A helical protein surface that mixes hydrophobic patches with charged side chains poses a double problem. A binder must cover the nonpolar parts closely while giving the neighboring polar groups suitable partners. Here the surface belonged to a YlbF family regulator from Limisphaerales, and the binder was a nanobody. All structures and binding outcomes below were predicted by computation; none was measured experimentally.

Target sequence: MSQSDAIGQKTRELCETILEDAGFKSAQQRIQAFLEDEKARTQYEEVVRLGQSLRRKQQFGEPLSEEEIEQFEKAREELLANEVARGFLDAQTELEEMRQAIQQQVALTMELGRMPTREDMDGCGCGSGCGCH

Starting nanobody: EVQLVESGGGLVQPGGSLRLSCTASGMLLGMFDVGWYRQAPGNQRELAATITATGSIKYADSVKGRFTISRDKNTVYLQMNSLKPEDTAVYYCHLIDQFGLFSLEHYWGQGTQVTVSS

Backbone model:
């Protein structure tokens, strides 16, 4: 039909390859285990709540109390001692790195009009999978 | 808005050491994945080292064994030993907000210069 059909087909094939990737499957399993673990979810939500409160104070120039900082760090330590929660956090990082690598290659190909080299990919400067702007 | 401050750069002879620091002025870094990147004159920015919120560490091959990344409550460090002229670059701190309500936000510092020269 058209060249857009060919690109669509290859994109679908890429997605199928992602779904079969062992790293992707492992990450999904860890995320699912986290979603089914009430203790891990509660611990994660507590860290987020405490962290957001501290970030809000920093944003408005308010002093951070030693008690609030200690509370956050204790909650964070408890979260990181939970293997299900660690698995979730690691899985998020791994999936973001995969997503960024794919996005970067596609974006650079379109920008450069040629296949990106390793140097092109490294030049984006995105270590944890950030988008290059 | 998150603001990052890199420090610890300077001029050093080959074989010397420097320790870089990255802080977000009062911010707790436990919620972030943190990376050190560098950009030499005429080159593209490249990853040197990362430490995730869970403590997992990775190094670029070019610095492995010579650089050590570590963190405490509000500071991430990059210890650079056995420095070579090819390590000359501007070093940037990069943060990803892992806990920002499942939205991975990215932050960059302004950089600190490292010069390795005899």

Numbering runs sequentially along each chain, without an antibody numbering scheme. In the starting model, the nanobody's CDR1 lay against a largely nonpolar patch, CDR2 met the helix carrying target R86 and D90, and CDR3 set F99 among target Y44, V47, V48, L79 and L89. Each round mutated the baseline, the best nanobody so far.

## Round 1: positions 28 and 94

L28->E/H94->M ranked lower than the baseline and was dropped. L28, in CDR1, had nestled against target L54, I69 and F72, whereas H94, at the base of CDR3, had no stable contact. The variant could not be placed reliably on the target. Burying a carboxylate among hydrophobic side chains is costly, which may explain the result, although M94 could have contributed.

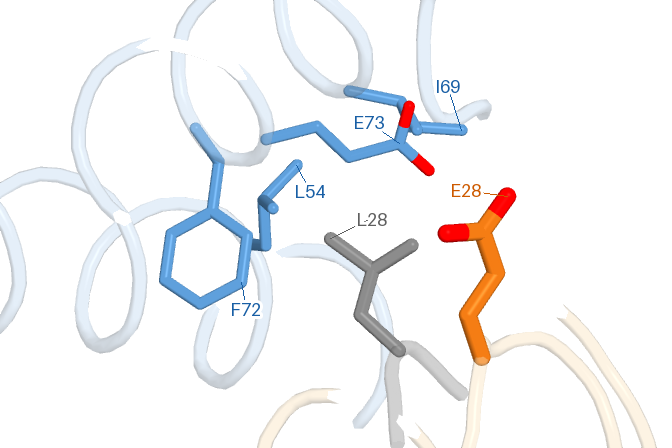
L28->E beside target L54, I69, F72 and E73, with the old side chain gray, the new one orange and target residues blue. Only one of the repeated predictions is pictured each time, with dashes for its possible hydrogen bonds; the discussion ignores those that don't recur across predictions.

## Round 2: positions 54 and 96

The predicted effect of T54->L/I96->L was negative, so the baseline stayed. T54, in CDR2, had hydrogen-bonded to target D90, reached R86 through its backbone and rested against L89. I96, in CDR3, had no persistent partner. No dependable complex emerged. Leucine lacks threonine's hydroxyl, so the loss of the D90 bond was a plausible cause.

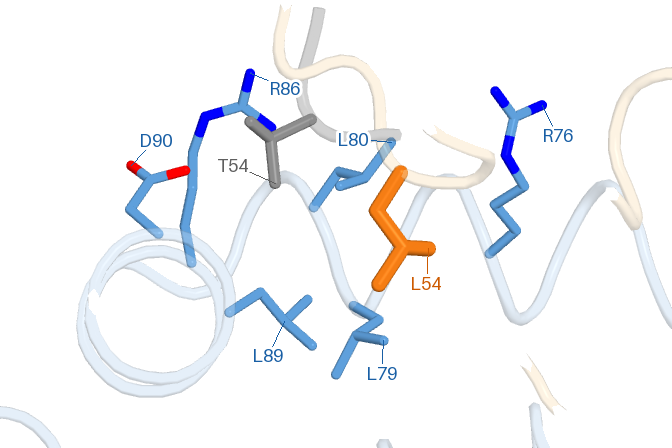
T54->L with target R86, L89, D90 and their neighbors.

## Round 3: positions 26 and 31

G26->Q/M31->V came out behind in the prediction and was set aside. In CDR1, the G26 backbone had bonded to target Q58, and M31 had lain across G51 and F72. The new binding geometry was uncertain. Valine may have been too short for that patch, or glutamine may have restricted a backbone that needed glycine's freedom.

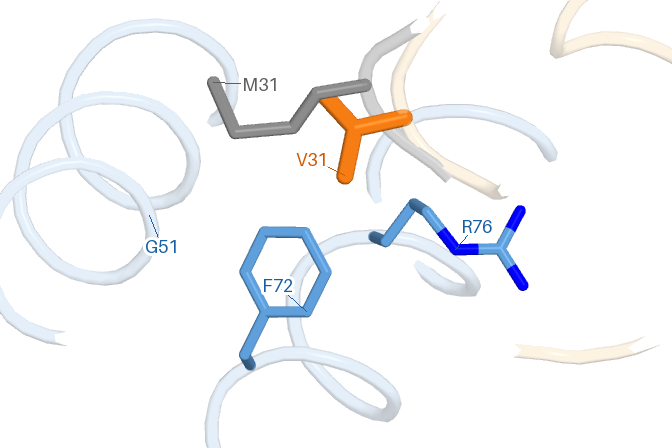
M31->V overlaid on the baseline pose, near target G51, F72 and R76.

## Round 4: positions 26 and 101

G26->E/L101->I was expected to hurt binding and was not kept. It again replaced the glycine bonded to target Q58, while L101, in CDR3, had only grazed Q52. The variant's placement was unresolved. Both G26 replacements thus fared poorly, consistent with a need for glycine, though neither was tested alone.

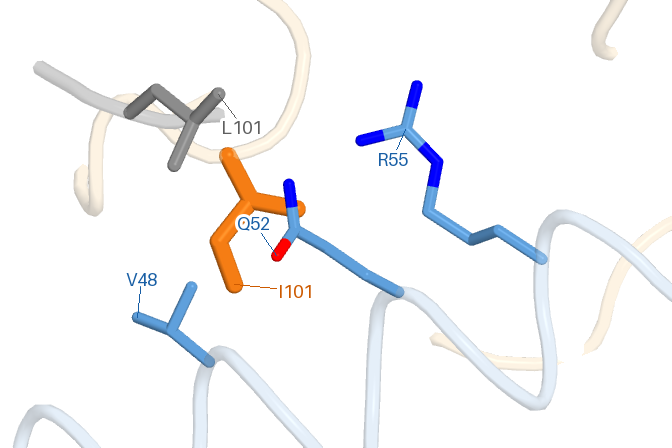
L101->I overlaid on the baseline pose, near target V48, Q52 and R55.

## Round 5: positions 94 and 104

H94->M/L104->G ranked worse, leaving the baseline in place. L104, in CDR3, had leaned on target E96, and the mutant yielded no trustworthy pose. Glycine removes the contacting side chain and loosens a loop. However, M94 had also appeared in round 1, so a structural role for H94 remained possible.

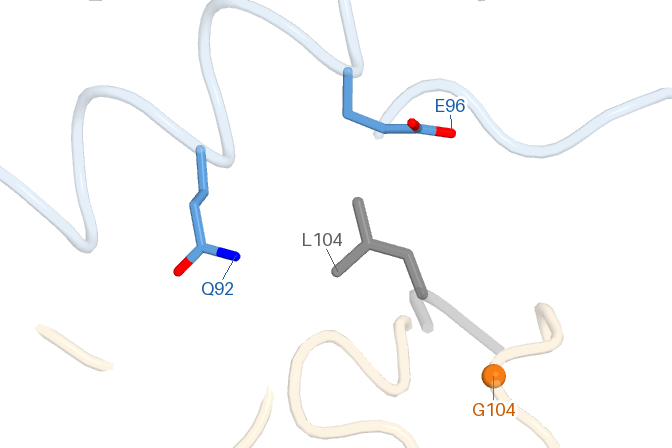
L104->G overlaid on the baseline pose, near target Q92 and E96.

## Round 6: positions 104 and 107

For L104->K/Y107->E, the predicted effect was negative, and both were discarded. On paper the charges matched: L104 had touched target E96, and Y107, in CDR3, had brushed R55. Yet no convincing complex formed to support either salt bridge. Exposed charges are already well solvated, so proximity to an opposite charge need not bring a gain.

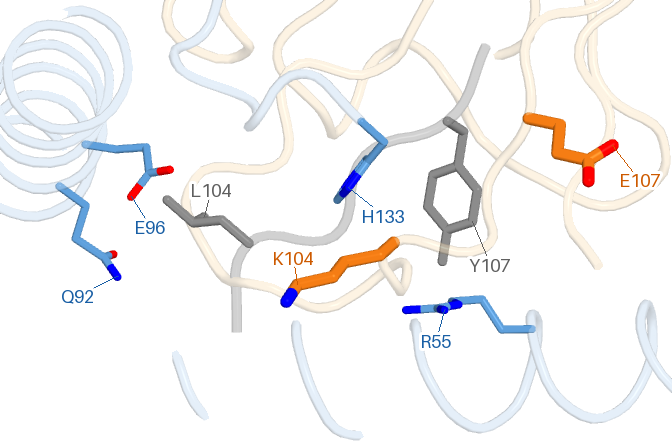
L104->K/Y107->E overlaid on the baseline pose, near target R55, Q92, E96 and H133.

## Round 7: positions 54 and 96

T54->H/I96->Q ranked below the baseline and went no further. The binding mode was again uncertain. Histidine can form hydrogen bonds, but its ring may have fitted poorly where threonine met target R86, L89 and D90. Making the noncontacting I96 polar could also have disturbed CDR3.

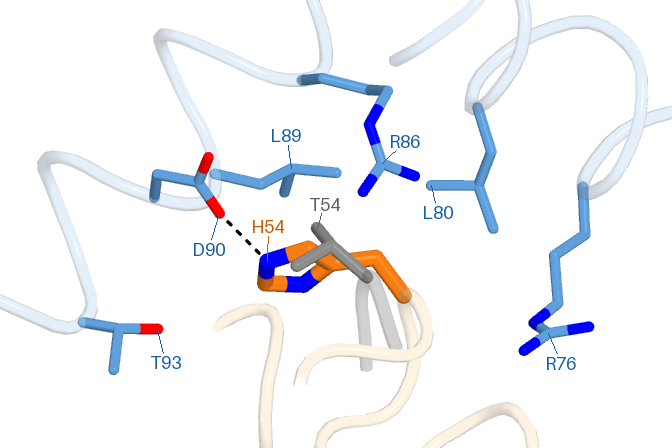
T54->H with target R86, L89, D90, T93 and nearby residues.

## Round 8: positions 54 and 58

T54->N/K58->L came out behind in the prediction, and the baseline was retained. K58, in CDR2, had formed a salt bridge with target E97, which leucine cannot make. Asparagine kept position 54 polar but lacked the branched shape that had rested against target L89. With no reliable pose, either loss could have mattered.

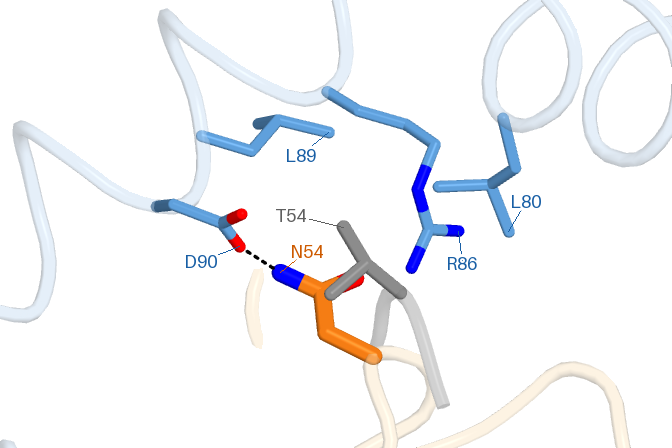
T54->N beside target L80, R86, L89 and D90.

## Round 9: positions 30 and 106

G30->A/H106->D was expected to hurt and was abandoned. G30, in CDR1, had only skimmed target R76, and H106, in CDR3, had lightly touched E96, Q100 and S128. Such faint contacts hardly explained why the variant lacked a well-defined pose. Repulsion between the new aspartate and target E96 was one possibility.

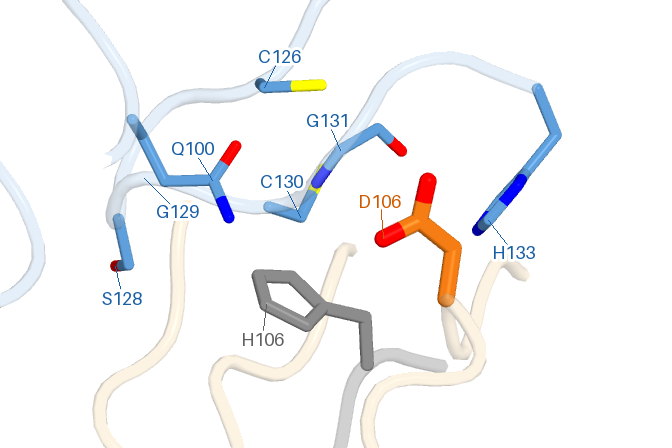
H106->D overlaid on the baseline pose, near target Q100, S128, H133 and neighboring residues.

## Round 10: positions 97 and 104

D97->P/L104->V ranked lower, so the starting nanobody remained the baseline. D97, in CDR3, had paired with target R55. Proline removes that charge and constrains the backbone, while valine shortens the side chain that had met target E96. Either might account for the absence of a credible complex.

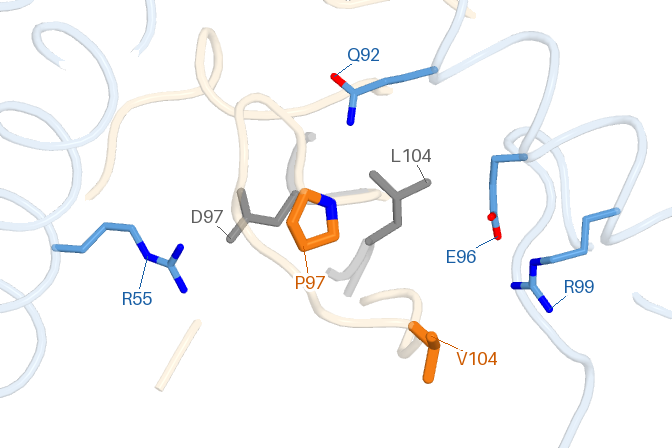
D97->P/L104->V overlaid on the baseline pose, near target R55, Q92, E96 and R99.

## Round 11: positions 98 and 101

Q98->M/L101->G came out far ahead in the prediction and became the baseline. In CDR3, Q98 had hydrogen-bonded to target T93 and the L89 backbone. M98 instead lay against target Q92 and bonded through its own backbone to Y44. G101 exchanged leucine's marginal contact with target Q52 for a backbone hydrogen bond to Q92. Elsewhere, L28 lost contact with target L54.

The new backbone bonds suggested that the loop had settled differently, perhaps aided by glycine's flexibility and methionine's adaptable nonpolar chain. The credit belonged to the pair, since neither mutation was tested separately.

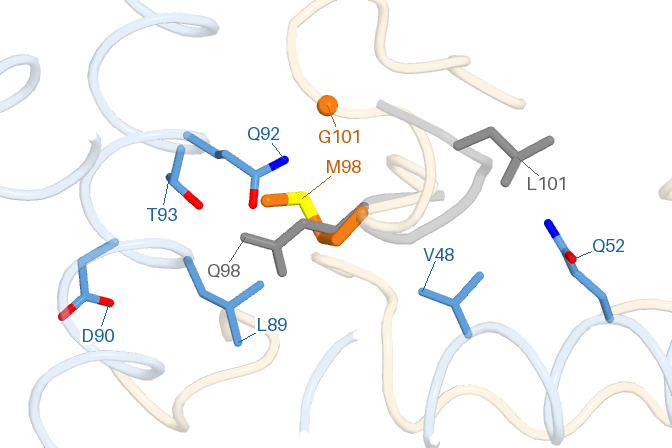
Q98->M/L101->G among target V48, Q52, L89, D90, Q92 and T93.

## Round 12: positions 32 and 54

F32->Y/T54->R ranked far worse than the new baseline and was rejected. F32, in CDR1, had made only glancing contact with target R55, while T54 had fitted against R86, L89 and D90. The variant had no dependable pose. Arginine might have paired with D90, but it also brought bulk and a like charge near R86. Every T54 replacement had now lost, suggesting a preference for threonine's compact shape, though each had a companion mutation.

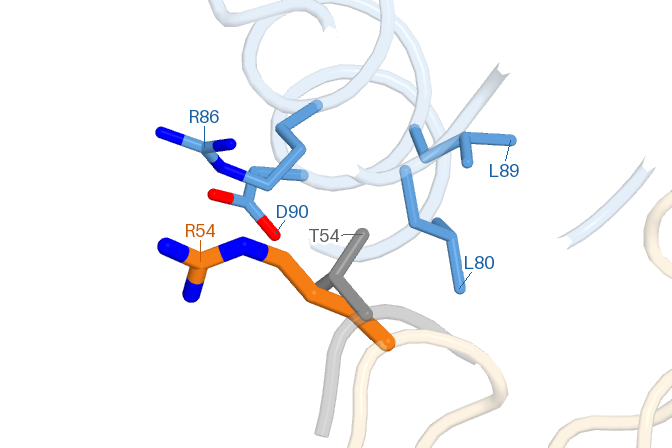
T54->R beside target L80, R86, L89 and D90.

## Round 13: positions 33 and 104

The predicted effect of D33->N/L104->F was negative, and the baseline held. N33, in CDR1, preserved aspartate's hydrogen bond to target T93. F104 kept the contact with target E96 and added Q92. These contacts did not explain the decline, although a neutral amide generally accepts hydrogen bonds less strongly than a carboxylate.

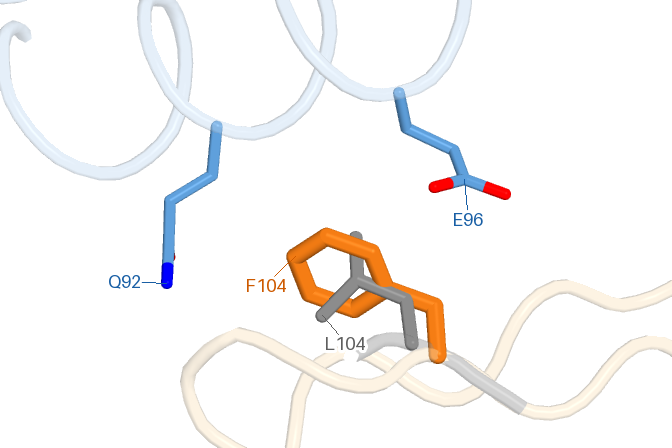
L104->F beside target Q92 and E96.

## Round 14: positions 33 and 104

D33->E/L104->I ranked much lower and was not carried forward. E33 retained the hydrogen bond to target T93 and pressed against that residue, I104 still met E96, and the G30 backbone gained a bond to target R76. The contacts offered no clear cause for so large a drop. The longer acid or isoleucine's branching may have introduced strain, despite the conservative chemistry.

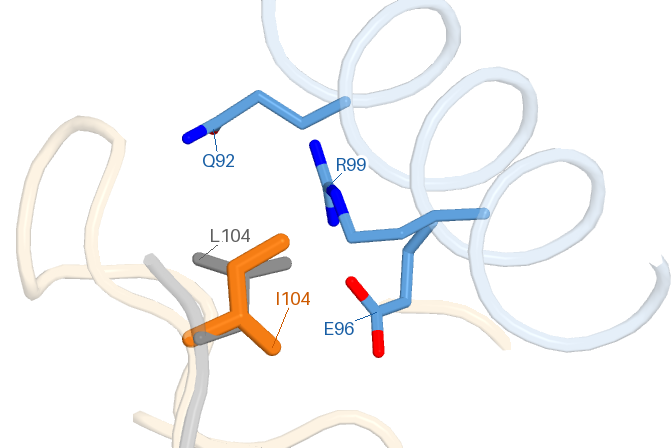
L104->I beside target Q92, E96 and R99.

## Round 15: positions 53 and 56

A53->V/S56->K was expected to help and was adopted. In CDR2, A53 had scarcely reached target R76 and L80, whereas V53 rested against L89 and bonded through its backbone to R76. S56 had lacked a steady partner, but K56 formed a salt bridge with target D90. Elsewhere, L28 regained target L54, and framework W108 met target G125. The pair plausibly added nonpolar contact and charge complementarity on either side of T54 while leaving that residue intact.

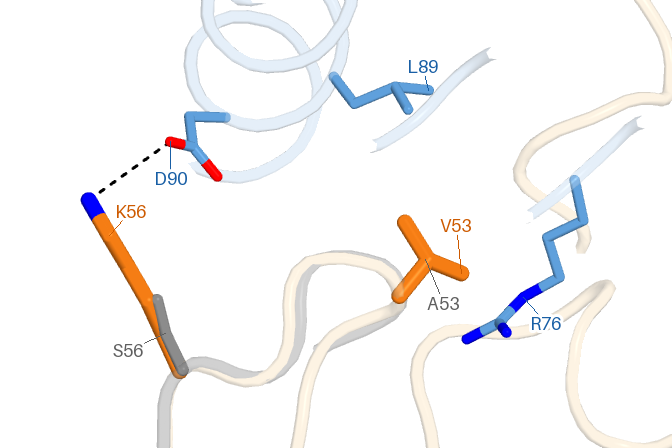
A53->V/S56->K with target R76, L89 and D90.

## The resulting design

The best design carried A53->V/S56->K/Q98->M/L101->G. It ranked far above the starting nanobody, and its interface was predicted with confidence.

Final nanobody: EVQLVESGGGLVQPGGSLRLSCTASGMLLGMFDVGWYRQAPGNQRELAATITVTGKIKYADSVKGRFTISRDKNTVYLQMNSLKPEDTAVYYCHLIDMFGGFSLEHYWGQGTQVTVSS

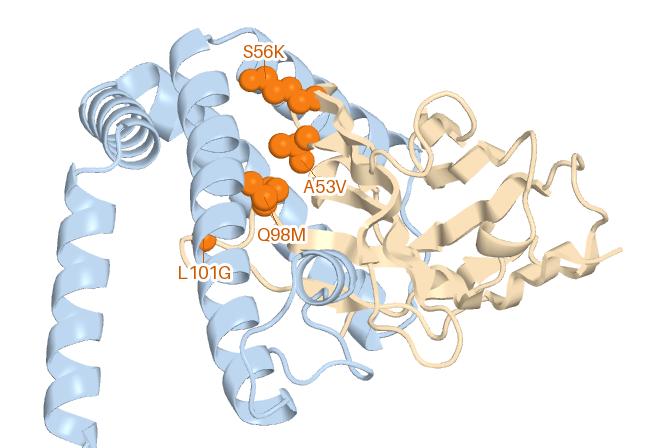
The final complex, with the target pale blue, the nanobody pale orange and side chains that differ from the start as orange spheres.

The predictions favored a binder with hydrophobic side chains on the target's nonpolar patches: L28 against target L54, I69 and F72, M31 across G51 and F72, and F99 in the cluster around Y44 and L89. F99 was never varied, so its importance was inferred from contacts alone. In CDR3, the favored combination was methionine at 98, against target Q92, with glycine at 101. In CDR2, it was a small hydrophobe at 53, threonine at 54 and lysine at 56, together covering target L89 and D90.

Around these sat polar pairs: binder D33 with target T93, binder K58 with target E97, and binder D97 with target R55. The predictions argued against charging position 28, removing those salt bridges, or replacing G26, D33, T54 or L104, even conservatively. Because all mutations came in pairs, these cautions applied most firmly to the combinations tested.